User: Which surface does this nanobody cover on its target, a cyclic nucleotide-binding domain-containing protein from Hyphomicrobiales?

Target: MSLESDMEVLGEVPLFQELSRDQLRLLAFGAEHRALRAGEILFRAEARADAGFVVASGEVHLVEGEGEERRIAMTVGRGTLLGEMALMADTRRPSSAVTATDCDFIRISRPLFRRMLQEYPEIAVILHQRIRDDFLAMAHRILELNDVFDYDEDDDTPAGPRE

Starting nanobody: QVQLQESGGGSVQAGGSLTLSCAASGYTDRIRGMGWFRQAPGKENEGVAAIGIFSGRTTYADSVKGRFTISRDNAKDTVYLRMNSLKPEDTAIYYCASGKNANLLGTTPNYWGQGTQVTVSS

This is the structural model for those sequences.
Amino acid sequence: MSLESDMEVLGEVPLFQELSRDQLRLLAFGAEHRALRAGEILFRAEARADAGFVVASGEVHLVEGEGEERRIAMTVGRGTLLGEMALMADTRRPSSAVTATDCDFIRISRPLFRRMLQEYPEIAVILHQRIRDDFLAMAHRILELNDVFDYDEDDDTPAGPRE
Amino acid sequence: QVQLQESGGGSVQAGGSLTLSCAASGYTDRIRGMGWFRQAPGKENEGVAAIGIFSGRTTYADSVKGRFTISRDNAKDTVYLRMNSLKPEDTAIYYCASGKNANLLGTTPNYWGQGTQVTVSS
Repeated sequence: MSLESDMEVLGEVPLFQELSRDQLRLLAFGAEHRALRAGEILFRAEARADAGFVVASGEVHLVEGEGEERRIAMTVGRGTLLGEMALMADTRRPSSAVTATDCDFIRISRPLFRRMLQEYPEIAVILHQRIRDDFLAMAHRILELNDVFDYDEDDDTPAGPRE
Repeated sequence: QVQLQESGGGSVQAGGSLTLSCAASGYTDRIRGMGWFRQAPGKENEGVAAIGIFSGRTTYADSVKGRFTISRDNAKDTVYLRMNSLKPEDTAIYYCASGKNANLLGTTPNYWGQGTQVTVSS
């Protein structure tokens, strides 16, 4: 894939939409490509996350649960960054990512992202703040879900996979 | 802020050709896609054609494929829409649009021109 093609898809990622051409070029130049066929696993839930993945082409299922409780929580495509938090911190994958079609990915390692912040410190605060804000928004939704489950009307059993 | 200036609109008989141009100015470093939308009387605004600023990848509405061609000059701040084999159904106000996402037709553009009238007579 060409550098310009990679810069284009990276620029479609909301987190990266305010990056300049030179900043996108640094990410595109340092990133790695990964291709998977349909039905392959990009990463598993609970695995240690050391990189983010941008979907360059195809569709990916984000899968939650295990065994009979396994569910497709989302399907995402081109321009989606998977593992935004992994760019900043040592984290675990909250779900498994399984290709729904043949896919190409751009892998952005944490060292690469750190290099970009070092080379372009003028955006480091902005990107760090946006990633932190995305994390706090996700945590806020999880707390709201916990309040709902704490008031389960049926009985003491969690509202889990009965349905 | 980004300013978009259209030109090239006008009247033409069916079967004729027109070329629209759009020049972008201002704070253009974050623009990823440019293109054209149109609105005919009594109809919703529809995407016509778009081009990615980095890759040059083009997309078209099905109704114009094979007849319209979008291109960008080497200066990269001007795009053109060459419209061939025009039909009365192509009559509309044509708007230049640009955005921070190269998938311009699949997203809401960030900036709009004032529009230019294209009228195709039978």

Advisor: It covers a glutamate-rich stretch of helix and loop near the start of the target sequence. Every structure and effect here is a computed prediction, not a measurement. Numbering runs sequentially along each chain, without an antibody scheme.

User: Does R30K with I53T sacrifice binding strength?

Advisor: No, predicted strength improves, making this mutant the baseline for further swaps. In CDR1, Lys30 keeps arginine's hydrogen bond to the target's Glu18 backbone and trades packing for a salt bridge with that glutamate. In CDR2, Thr53 only grazes the target, as isoleucine does. Neither swap can be credited alone.

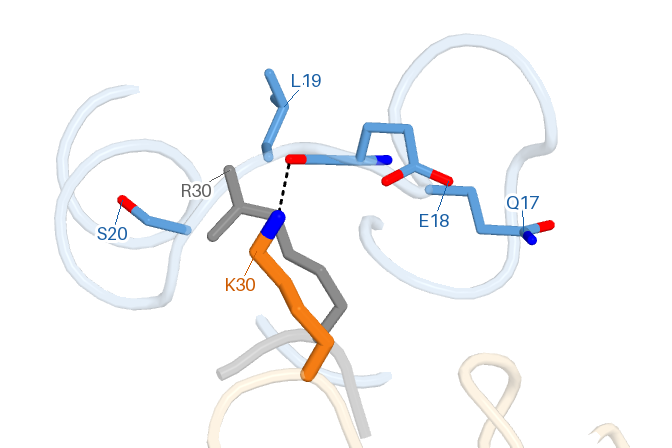
R30K beside target Glu18 and Ser20, with the old side chain gray, the new orange and target residues blue. Here and below, any dashes link polar atoms that lie close in one sampled model; a bond that most other predictions lack is treated as absent in the text.

User: Can I order A102N without worrying about losing binding?

Advisor: No, predicted binding drops sharply. Ala102 in CDR3 rests against target Glu8 and Glu12, where asparagine may be too bulky. The mutant has no reliable placement and, like any losing mutant, leaves the baseline unchanged.

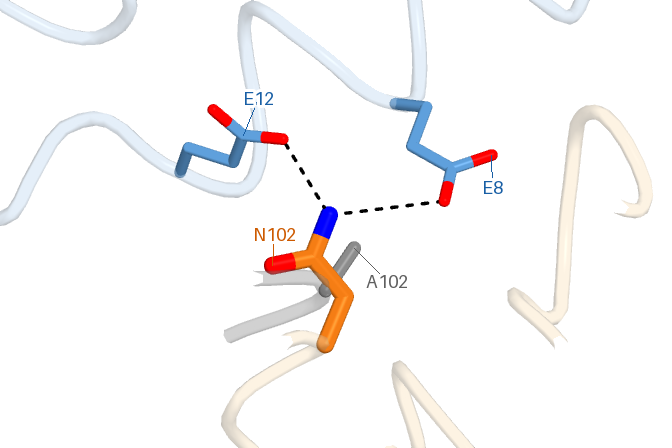
A102N near target Glu8 and Glu12.

User: True or false: R32K with G52D would cost some binding.

Advisor: True, much is predicted lost, leaving the new contacts uncertain. Lysine may miss the hydrogen bond from CDR1's Arg32 to the target's Leu19 backbone, while aspartate in CDR2 could repel target Glu8.

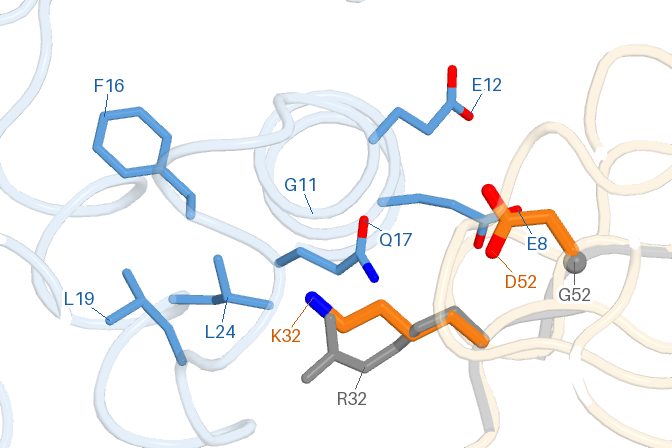
R32K and G52D overlaid on the baseline pose, with target Glu8 and Leu19.

User: Does R57Q sacrifice strength?

Advisor: Yes, predicted strength falls steeply, with no dependable pose. Arg57 in CDR2 lies against target Arg78. Removing a like charge might seem helpful, so these contacts don't explain the loss.

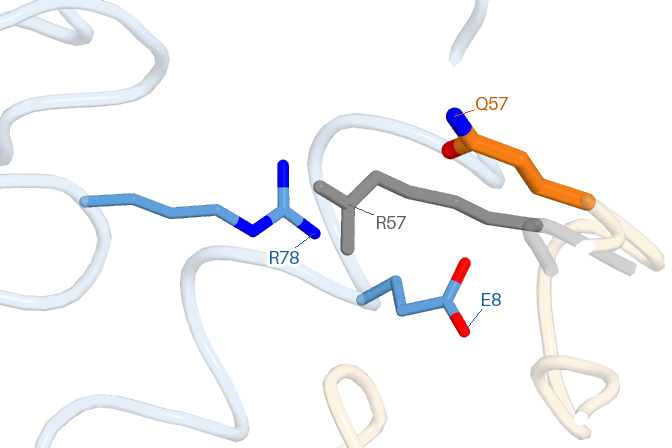
R57Q beside target Glu8 and Arg78.

User: Can I safely order R57Q together with N101H?

Advisor: No, expect far weaker binding and an uncertain fit. Asn101 in CDR3 hydrogen-bonds to the target's Glu12 backbone, but R57Q already fails alone, so histidine's effect is unclear.

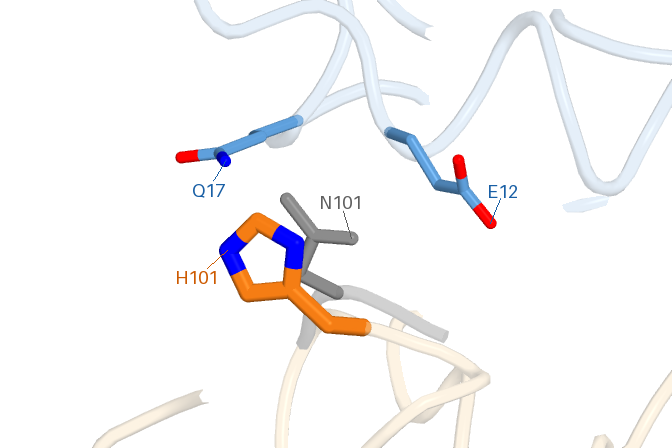
N101H near target Glu12 and Gln17.

User: True or false: K30R with K100G would cost binding.

Advisor: True, the predicted loss is large, and no convincing complex forms. Both lysines form salt bridges with target Glu18. Since the starting design accommodates Arg30, losing CDR3's positive side chain is the likelier cause.

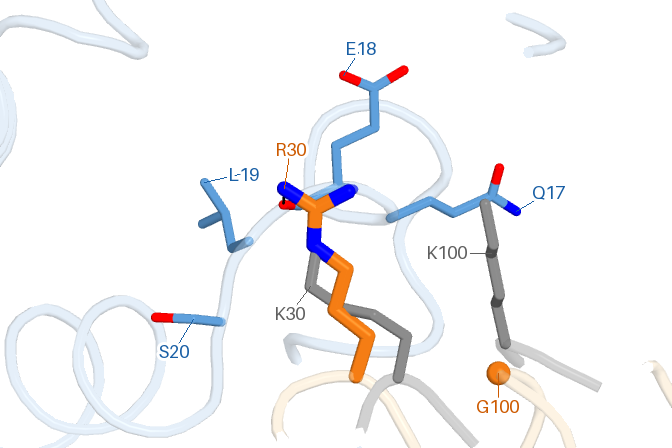
K30R and K100G around target Gln17 and Glu18.

User: Does G52S weaken binding?

Advisor: Yes, modelled binding is far weaker, with the pose unresolved. Binder Gly52 just brushes target Glu8. Even a small side chain may crowd or reshape CDR2.

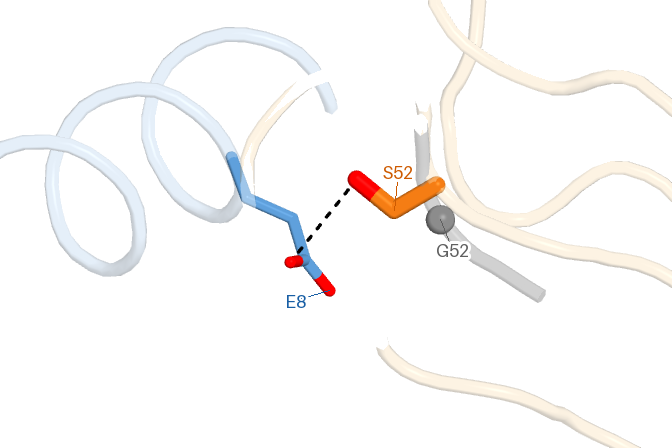
G52S next to target Glu8.

User: Can I order S55R with R57I and keep the binding?

Advisor: No, expect a steep drop, without a trustworthy placement. These CDR2 swaps remove the serine hydroxyl that bonds to target Glu8 and the arginine lying against target Arg78. Either could matter.

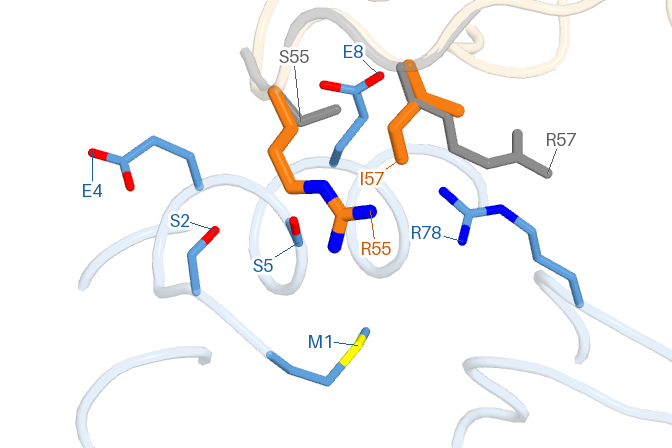
S55R and R57I overlaid on the baseline pose, with target Glu8 and Arg78.

User: True or false: K100R with A102G would cost binding.

Advisor: False; predicted binding gains greatly, and both CDR3 swaps join the baseline. Arg100 keeps the salt bridge to target Glu18, though not lysine's contact with Gln17. Gly102 exchanges alanine's packing for a backbone-to-backbone hydrogen bond with target Gly11. Losing the methyl may let the loop settle closer, but neither swap is tested alone.

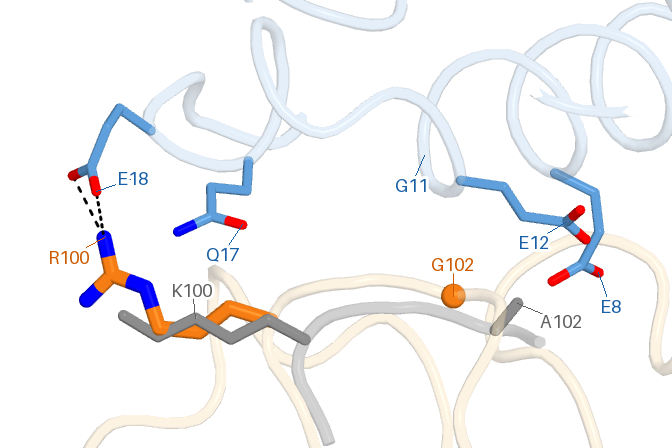
K100R and A102G with target Gly11 and Glu18.

User: Does D29W sacrifice strength?

Advisor: Yes, a great deal in the prediction, which finds no clear pose. Asp29 in CDR1 hydrogen-bonds to the target's Arg21 backbone, a role bulky tryptophan probably cannot fill.

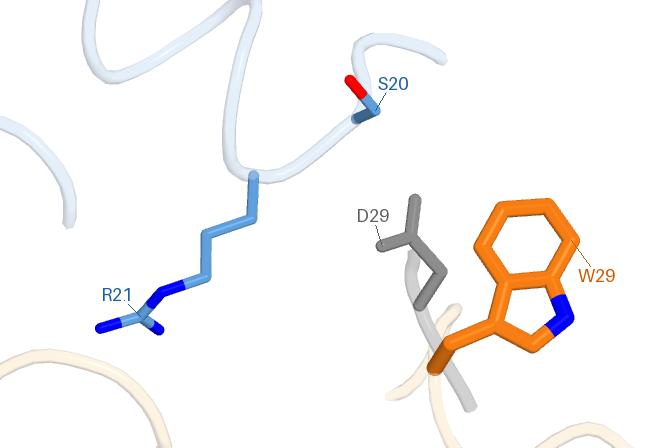
D29W beside target Ser20 and Arg21.

User: Can I order R100I without risking binding?

Advisor: No, predicted binding plunges. Uncharged isoleucine cannot replace the salt bridge to target Glu18. It makes no lasting contact, and the nanobody shifts position.

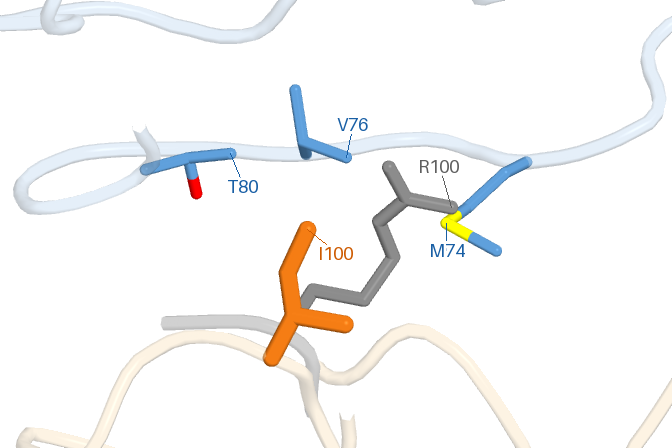
R100I near target Met74, Val76 and Thr80, with the old binder overlaid on the new pose.

User: True or false: G52H with S55N would cost binding.

Advisor: True, a heavy loss is predicted, with the docking uncertain. Histidine may crowd CDR2, and asparagine may disturb serine's hydrogen bonds to target Glu8 and its fit against Glu4.

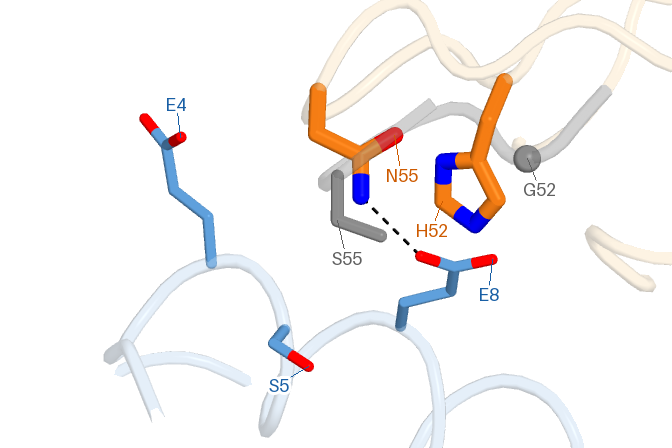
G52H and S55N near target Glu4 and Glu8.

User: Does G33A sacrifice strength?

Advisor: No, predicted strength improves, and Ala33 joins the baseline. Neither residue at this CDR1 position touches the target consistently, so contacts don't explain the gain. Alanine might steady the loop.

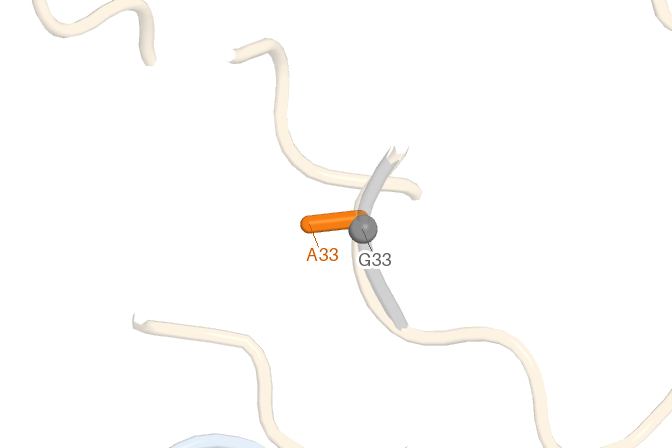
G33A, with no target residue close enough to draw.

User: Is R32Y with S55T safe to order?

Advisor: No, expect much weaker binding, with no settled pose. Binder Arg32 bonds to the backbone of target Phe16, Gln17 and Leu19, a network tyrosine is unlikely to reproduce. Threonine keeps a hydroxyl, but its methyl could crowd target Glu8.

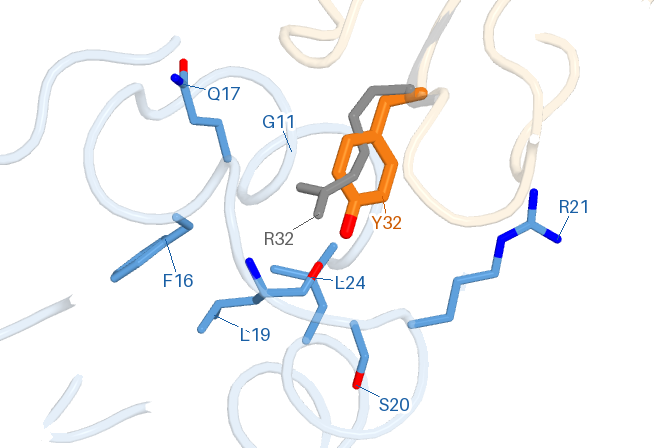
R32Y overlaid on the baseline pose, with target Phe16, Gln17 and Leu19.

User: True or false: R32S with R100W would cost binding.

Advisor: True, computed binding falls sharply, and the mutant's placement is unreliable. Serine is probably too short to reach that same target backbone, and tryptophan offers no charge to target Glu18.

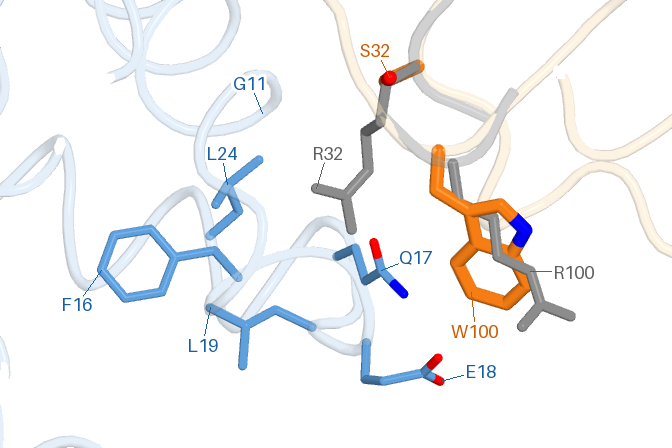
R32S and R100W overlaid on the baseline pose, with target Gln17, Glu18 and Leu19.

User: Does D29S with R57K sacrifice strength?

Advisor: Yes, predicted strength suffers greatly. Ser29 loses the hydrogen bond to target Arg21. Lys57 still lies against target Glu8 and Arg78, but lacks the Glu12 salt bridge and backbone hydrogen bond to Glu8 that arginine makes in this baseline. Either swap could be responsible.

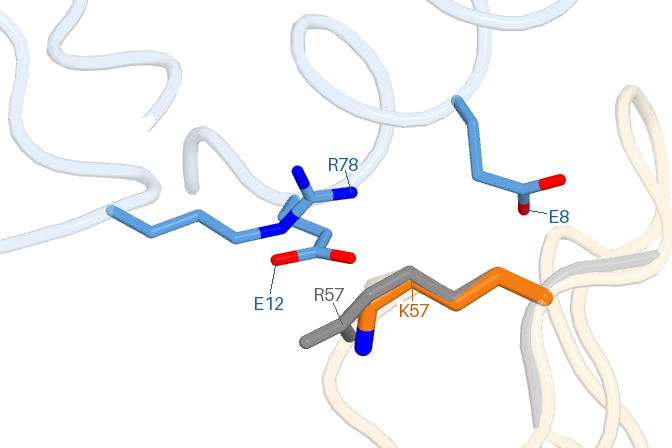
R57K near target Glu8, Glu12 and Arg78, with the old binder overlaid on the new pose.

User: Which design comes out best?

Advisor: The one carrying R30K, G33A, I53T, K100R and A102G. Its interface is confidently modelled, and its predicted binding is far better than the starting nanobody's.

Final sequence: QVQLQESGGGSVQAGGSLTLSCAASGYTDKIRAMGWFRQAPGKENEGVAAIGTFSGRTTYADSVKGRFTISRDNAKDTVYLRMNSLKPEDTAIYYCASGRNGNLLGTTPNYWGQGTQVTVSS

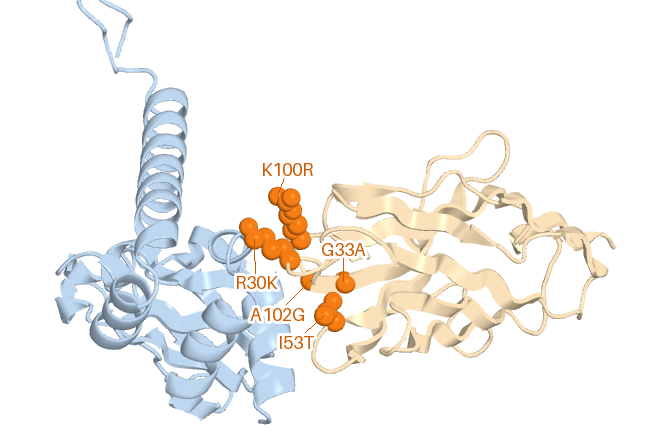
The final complex, with the target pale blue, the binder pale orange and changed side chains as orange spheres.

User: What does this target want from a binder?

Advisor: The predictions favor positive side chains at binder positions 30 and 100 to pair with target Glu18, and arginine at 32 to bond with the neighboring target backbone. In CDR2, they favor Ser55's small hydroxyl for target Glu8 and Arg57 for target Glu12. Binder Phe54, never swapped, supplies aromatic packing against target Met7 and Leu24.

They also favor keeping the binder's Asp29 and its small residues Ala33, Gly52 and Gly102. They argue against adding bulk at 29, 52 or 102, removing the charge at 57 or 100, or assuming lysine can stand in for arginine. The preferences at 30, 32 and 55, and for glycine at 102, rest on paired swaps and are less certain.